A tyrosine on a helix of bacterial serine hydroxymethyltransferase marked the target site, with several lysines and two loop regions nearby. The starting design was a helical minibinder of 66 residues. Every structure and binding outcome here was inferred by computation, and nothing was measured.

Target: MLRTLASELISHGFSIVSGGTDNHIVMVDLRSKNLTGKQFEKALEYVGITVNKNVIPDDPQSPFVTSGVRIGLTSISQRGLKEKEVIQIAGIMNKVAENIDNKEVLDECKAEAQELISKFPLYPEGYFED

Starting design: SEEEREELLEKLVKETKEKLESLKYKIKNIPEDREFYEMKYEVAKEGLEDAIKNRDIELLEMLLSN

This is the structural model for those sequences.
Amino acid sequence: MLRTLASELISHGFSIVSGGTDNHIVMVDLRSKNLTGKQFEKALEYVGITVNKNVIPDDPQSPFVTSGVRIGLTSISQRGLKEKEVIQIAGIMNKVAENIDNKEVLDECKAEAQELISKFPLYPEGYFED
Amino acid sequence: SEEEREELLEKLVKETKEKLESLKYKIKNIPEDREFYEMKYEVAKEGLEDAIKNRDIELLEMLLSN
């Protein structure tokens, strides 16, 4: 799951921070997309994808802005998302990154992300947990 | 020069403030797009505050290019 997300992001031209894929986290260097961590975090939040801004090694930006984001995969696993859905999420993230100021494109991303997540709720209705 | 750098910083701060005013106008007058413009406003406002504090010309240039 982590390697699929990282590989797909690399295929879209993102830079992955070395060693940021060996746990439940993928860390992305946004300098290759000319974006800040804060900017990408807020745009993804707008479309319904949760990430967190994060400093990268030798980050030229302040800790309040950052040049990276980190992506946790625990909730993706709990929702039952598989490789196909992870590939789709990476595509949505890239579309947001390349169209950061285009409301129409971001609204399309929002609709696509919402449809995807609606098929994989974290705790489906009728689920009993003891 | 330091004087040229200071003049550029002041210019970019002014332009970024003008962008913030334009975004406030859109938030007020285009309610169907408010969520989008509020997001753009938040990013630009927090970035401006940080760029002023750190005198970060590059950050201002990024904010204005997006």

In the starting model, the binder's second helix laid Glu35, Phe36 and Met39 against that tyrosine, Tyr46, and formed salt bridges along the site. Its third helix rested on target Asn34, Leu35, Thr36 and Val65. Each round made replacements in the working design, the best binder up to that point, and was compared with it.

## Round 1

E35M, F36V and K40L together were predicted to make the binder far less sticky toward the target. Binder Glu35 and Lys40 had formed salt bridges with target Lys110 and Asp101, while Phe36 lay against target Tyr46, Lys103 and Leu106. The variant had no reliable pose. Losing two charges and an aromatic ring at once left no way to assign the blame, and the replacements were dropped.

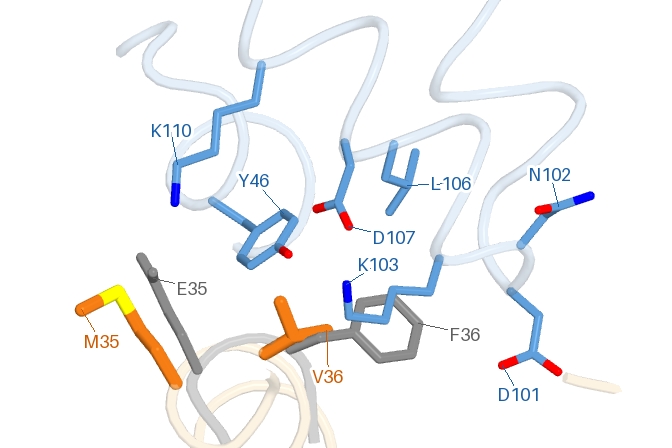
F36V and E35M laid onto the earlier pose near target Tyr46, Leu106 and Lys110, with old side chains in gray, new ones in orange and target residues in blue. In every panel, a dashed line is a polar contact in that particular model; the description keeps to bonds found in a majority of the models.

## Round 2

The V43T variant was modelled as a weaker binder. Val43, on the binder's second helix, had nestled against target Gln39 and Lys42, and with threonine the placement became uncertain. The two residues are similar in shape, so the likely cost was a hydroxyl where a methyl had met the carbon stretches of those side chains. Valine stayed.

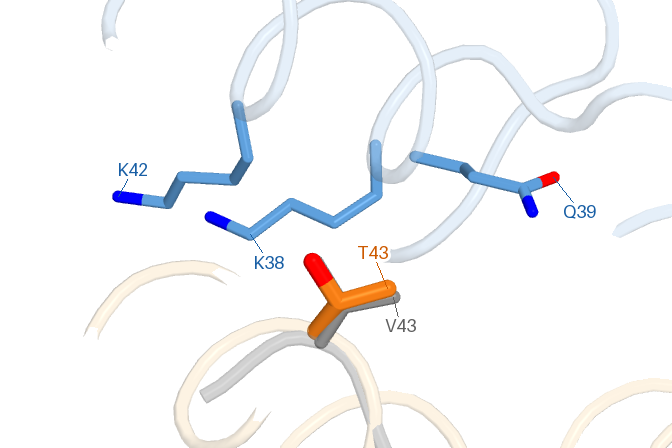
V43T beside target Lys38, Gln39 and Lys42.

## Round 3

With E35W installed, the binder was expected to be much inferior. Its Glu35 had touched target Tyr46 and paired with Lys110, whereas the tryptophan variant settled into no dependable pose. A bulky, uncharged ring probably suited this spot beside a lysine poorly, and it was not kept.

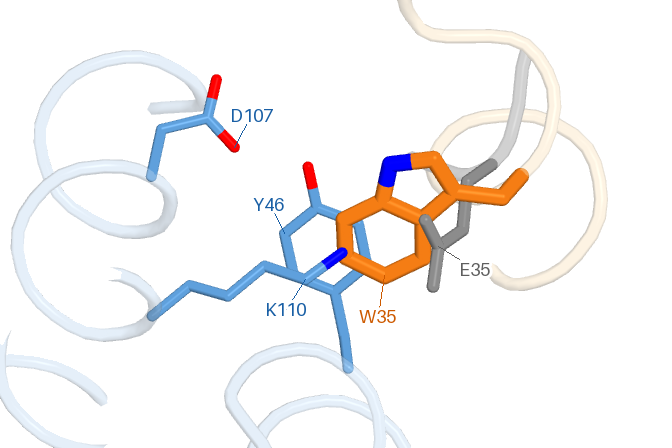
E35W laid onto the earlier pose near target Tyr46, Asp107 and Lys110.

## Round 4

With E42R, E46Q and S65A, predicted binding deteriorated sharply against the working design. Binder Glu42 and Glu46 had paired with target Lys42 and Lys38, while Ser65, on the third helix, had no steady partner. The new complex could not be placed with confidence. Making the binder more positive opposite two lysines was a plausible cause, though no replacement was isolated. All three were discarded.

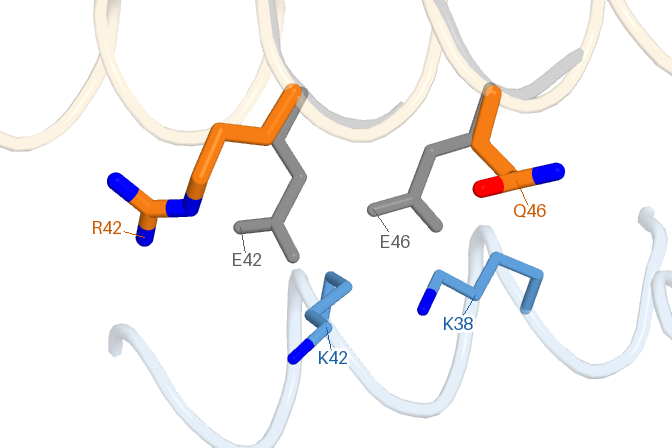
E42R and E46Q laid onto the earlier pose, facing target Lys38 and Lys42.

## Round 5

F36Y seemed to do little to computed binding. Like the binder's phenylalanine, tyrosine lay against target Tyr46 and Lys103, although it lost the contact with Leu106. Keeping the aromatic ring was apparently enough, and the hydroxyl brought no evident benefit. Phe36 remained.

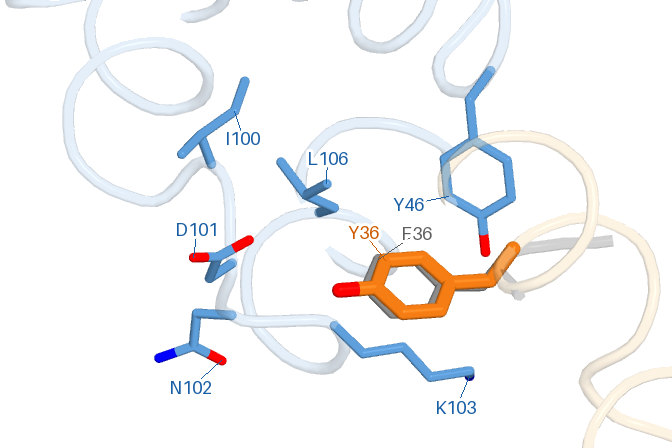
F36Y among target Tyr46, Lys103 and Leu106.

## Round 6

N66Y was expected to weaken binding. Asn66, the binder's C-terminal residue, had rested on target Ile100, and the tyrosine variant gave no trustworthy pose. A ring might seem a good partner for isoleucine, but this one may have been too large for the space. Asparagine was retained.

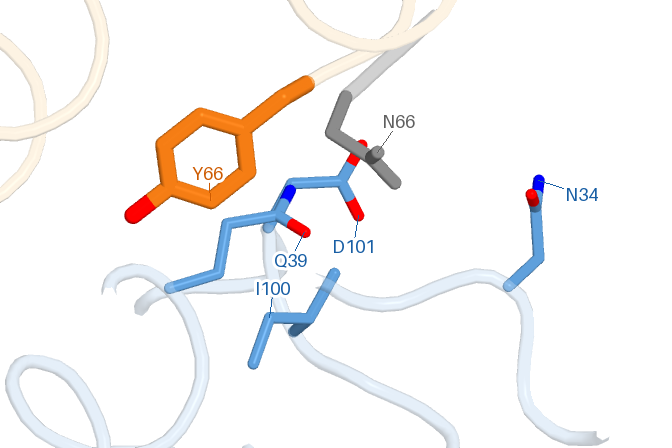
N66Y near target Asn34, Gln39 and Ile100.

## Round 7

E42Q rendered the binder less sticky in the prediction. Binder Glu42 had both lain against target Lys42 and formed a salt bridge with it; with glutamine the pose was uncertain. Because the amide keeps nearly the same shape, the result pointed to the value of negative charge here, in keeping with round 4. Glu42 stayed.

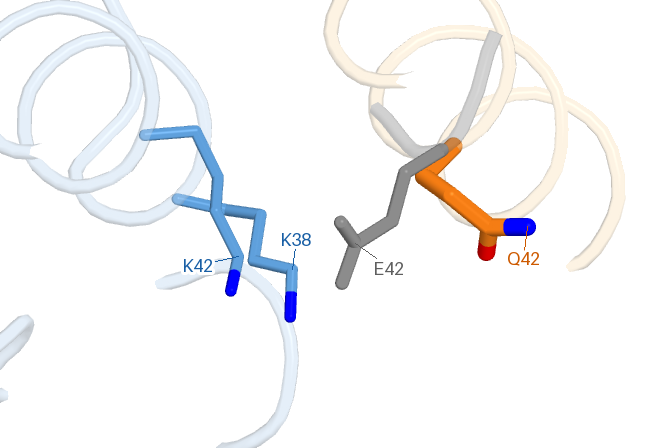
E42Q opposite target Lys38 and Lys42.

## Round 8

The K40R variant came out of the modelling as a stronger binder. Lys40, on the binder's second helix, had made a salt bridge with target Asp101. Arginine lay against Asp101 and hydrogen-bonded to the backbone of target Ile100, while elsewhere binder Glu42 stopped packing against target Lys42. The broad guanidinium group probably offered this target loop more ways to engage while preserving the positive charge. K40R entered the working design.

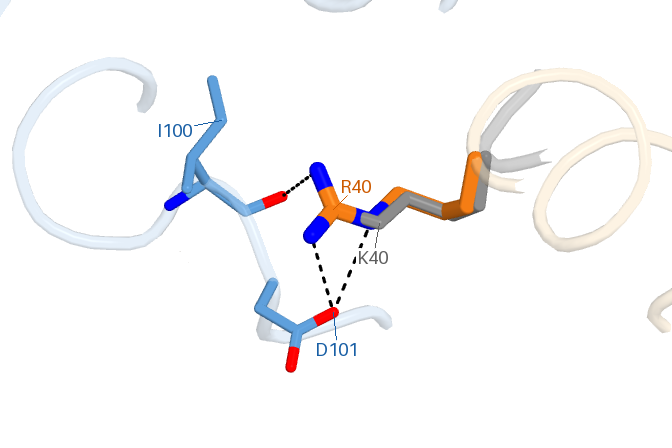
K40R beside target Ile100 and Asp101.

## Round 9

With E3K, R40E and D56Q, the binder was predicted to be far inferior. Its Glu3, on the first helix, had no steady target contact, and Asp56, in a loop, only grazed target Pro60 and Gln61. Arg40 had engaged target Ile100 and Asp101. No convincing pose emerged. An acid facing Asp101 was the main suspect, although this round could not separate the replacements, and none was kept.

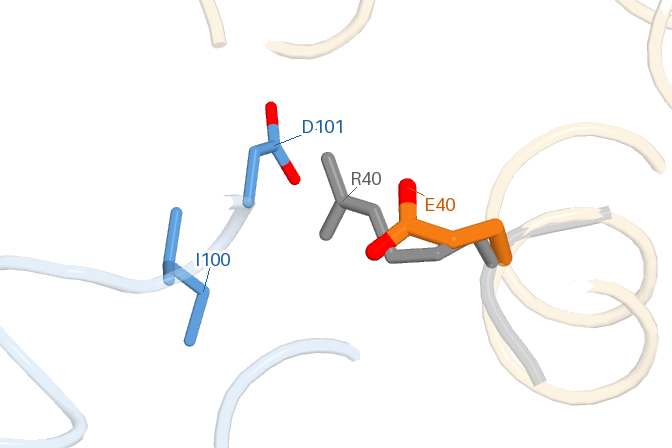
R40E near target Ile100 and Asp101.

## Round 10

With E58S, modelled binding held steady. Neither glutamate nor serine at this position on the binder's third helix made a lasting contact with the target, which probably explained the indifference. The working design kept Glu58.

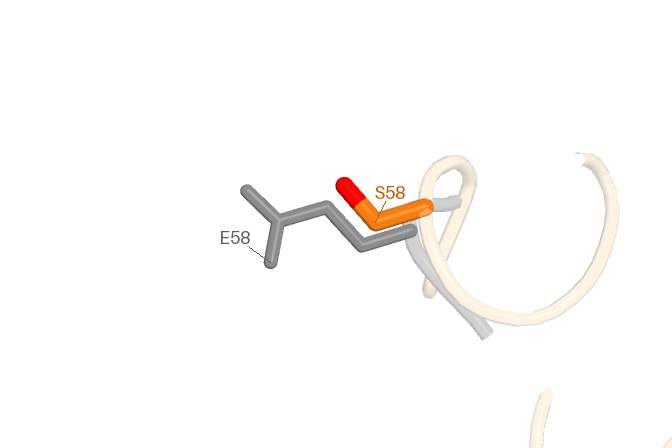
E58S, with no target residue close enough to be drawn.

## Round 11

F36L, R40M and V43A together seemed to hurt computed binding badly. Binder Phe36 had met target Tyr46 and Lys103, Arg40 had met Ile100 and Asp101, and Val43 had met Gln39 and Lys42. The variant lacked a reliable pose. All three new residues were nonpolar, but that evidently did not make up for the combined loss of a ring, a charge and some bulk. The set was dropped.

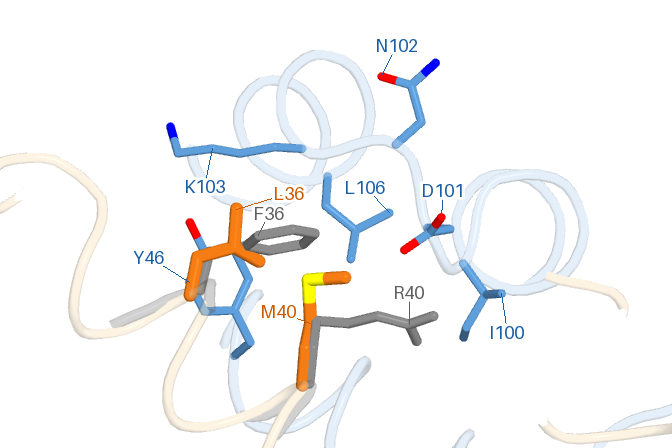
F36L and R40M laid onto the earlier pose near target Tyr46, Ile100, Asp101 and Lys103.

## Round 12

D33E, F36S and E46Y were expected to weaken binding greatly. Asp33, in the loop before the binder's second helix, had paired with target Lys103. Binder Phe36 had covered target Tyr46 and Lys103, and binder Glu46 had paired with target Lys38. The variant's placement was unresolved. Shrinking the ring to serine may have mattered most, but the other replacements could have contributed. None was carried forward.

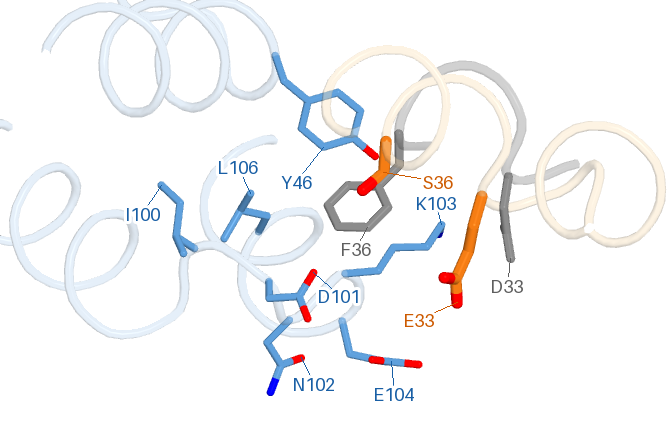
F36S and D33E laid onto the earlier pose near target Tyr46, Lys103 and Leu106.

## Round 13

D33G was predicted to render the binder far stickier. Binder Asp33 had lain against target Lys103 and formed a salt bridge with it. Glycine only brushed that lysine, but binder Tyr37 now packed against it. Removing the side chain may have made room for this contact, or let the loop adopt a more comfortable backbone shape. An exposed salt bridge can be worth little, since both charges already interact well with water. D33G joined the working design.

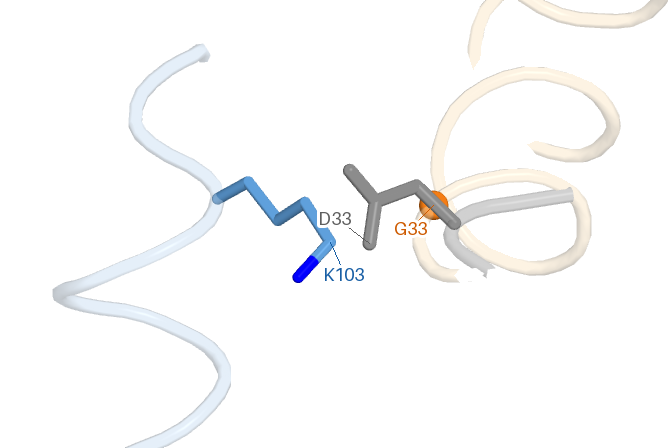
D33G beside target Lys103.

## Round 14

The variant with E46S, D56S and S65A was seemingly a stronger binder in the model. At binder position 46, a hydrogen bond to target Lys38 took the place of the salt bridge. Ser56 lost the faint contact that aspartate had with target Pro60 and Gln61. Binder Ser65 had by then gained a hydrogen bond to target Asn34, which alanine reduced to a light touch. These contacts did not explain the gain, and no single replacement could be credited. All three were carried forward.

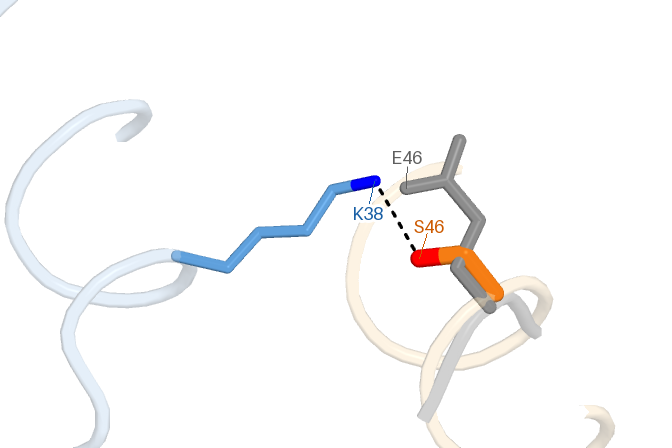
E46S facing target Lys38.

## Round 15

With F36E installed, the binder was expected to be much inferior. Its Phe36 had been in contact with target Tyr46, Asp101, Lys103 and Leu106, and the glutamate variant had no dependable pose. An acid probably could not fill this largely nonpolar patch and may have been repelled by Asp101. Together with the tolerated F36Y, this argued for an aromatic ring. Phe36 stayed.

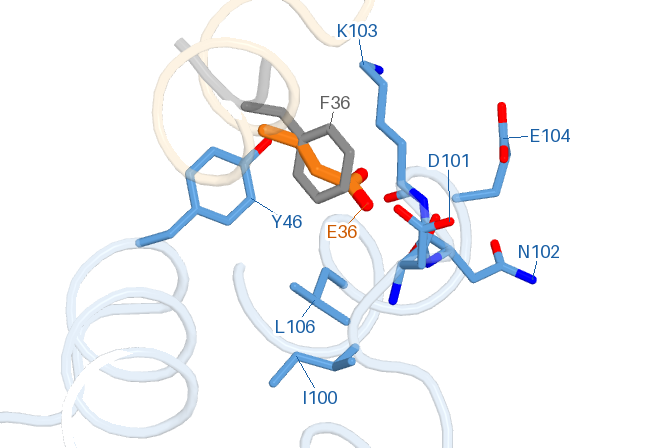
F36E laid onto the earlier pose among target Tyr46, Asp101, Lys103 and Leu106.

## Round 16

With E35D, predicted binding stayed about level with the working design. Binder Glu35 had rested on target Tyr46 and paired with Lys110; the shorter aspartate lost the salt bridge and only skimmed the tyrosine. The bridge therefore looked dispensable, suggesting that tryptophan's trouble in round 3 came from its bulk or from removing the nearby negative charge altogether. Glu35 was retained.

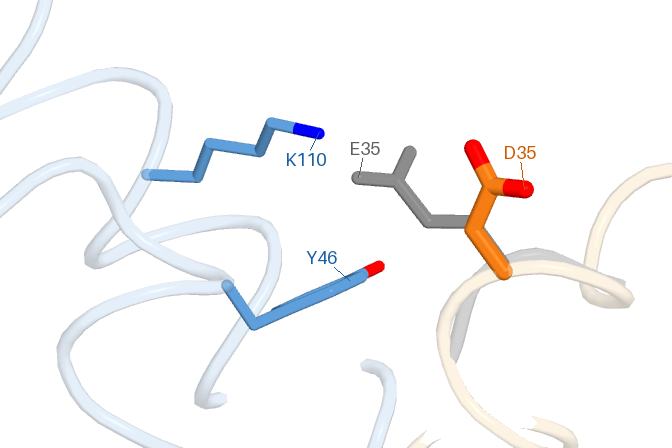
E35D near target Tyr46 and Lys110.

## Round 17

M39Q seemed to do heavy damage to computed binding. Met39, on the binder's second helix, had fitted against target Lys42, Ala43 and Tyr46, and with glutamine no pose could be trusted. The side chains are similar in length, so the likely problem was a polar amide in a nonpolar hollow. Methionine remained.

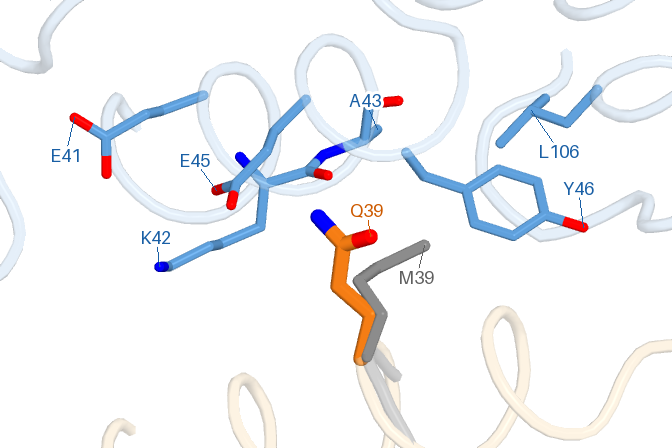
M39Q laid onto the earlier pose against target Lys42, Ala43 and Tyr46.

## Round 18

G33V was expected to weaken binding severely. Binder Gly33 had made only glancing contact with target Lys103, and the valine variant could not be placed reliably. That slight contact did not account for so large a loss. As glycine had also outdone aspartate, the loop probably benefited from the space or backbone freedom that a branched side chain would deny it. Gly33 was kept.

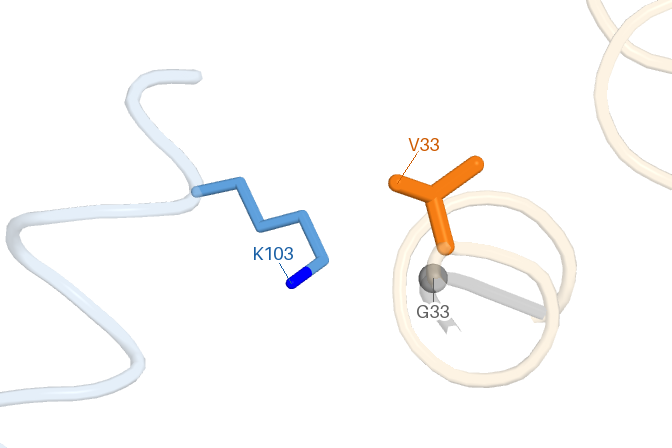
G33V beside target Lys103.

## Round 19

R40E, this time alone, rendered the binder far less sticky in the prediction. Binder Arg40 had by then both lain against target Asp101 and formed a salt bridge with it, while the glutamate variant had no credible pose. Repulsion between the two acids was the natural inference, and this replacement could by itself have accounted for round 9. Arg40 stayed.

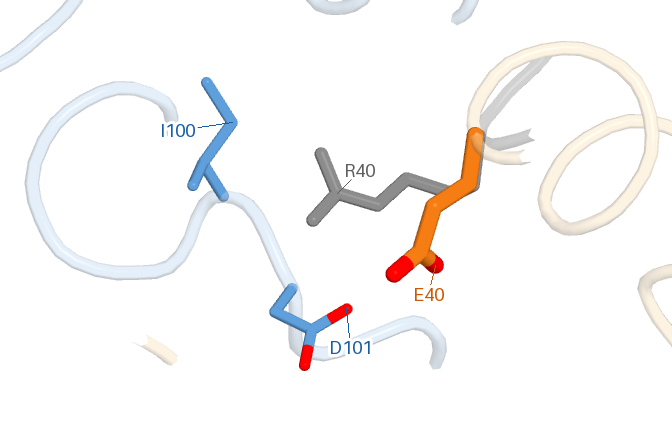
R40E laid onto the earlier pose near target Ile100 and Asp101.

## The resulting design

The best design overall came from round 14 and carried D33G, K40R, E46S, D56S and S65A. It was predicted to bind far better than the starting design, with a confidently modelled interface.

Final design: SEEEREELLEKLVKETKEKLESLKYKIKNIPEGREFYEMRYEVAKSGLEDAIKNRSIELLEMLLAN

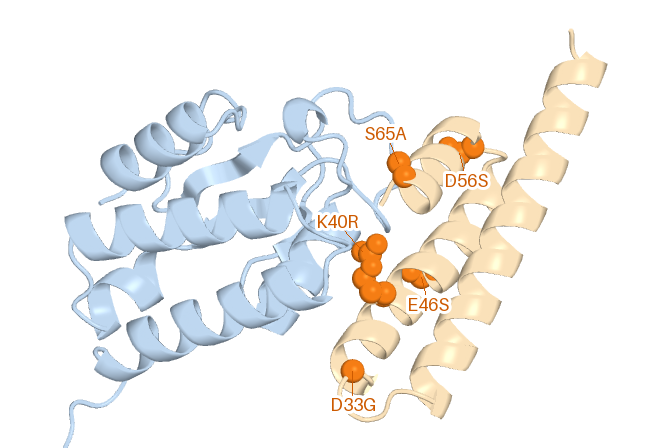
The whole final complex, with the target in pale blue, the binder in pale orange and the side chains that differ from the start as orange spheres.

## What the target wanted

The predictions favored a nonpolar center on the binder's second helix: an aromatic ring at position 36 against target Tyr46 and Lys103, methionine at 39 against target Lys42, Ala43 and Tyr46, and valine at 43 against target Gln39 and Lys42. Glutamate, glutamine and threonine at those respective positions were disfavored.

Around that center, they favored a positive residue at binder position 40 facing target Asp101, with arginine ahead of lysine, and glycine at 33, which came with Tyr37 resting on target Lys103. Either acid served at binder position 35. Glutamate was preferred to glutamine at 42, although it had no steady contact in the final model, and serine sufficed at 46 opposite target Lys38.

Binder Asp50 and Leu59 met target Val65, with Asp50 also hydrogen-bonding to target Ser62, and binder Met62 lay on target Asn34, Leu35 and Thr36. These three were never varied, so their preferences remained unknown. Binder Asn66 touched target Ile100 and hydrogen-bonded to the backbone of Asn34.

Beyond polar groups in the center, the predictions argued against an acid at binder position 40, valine at 33, tryptophan at 35 and tyrosine at 66.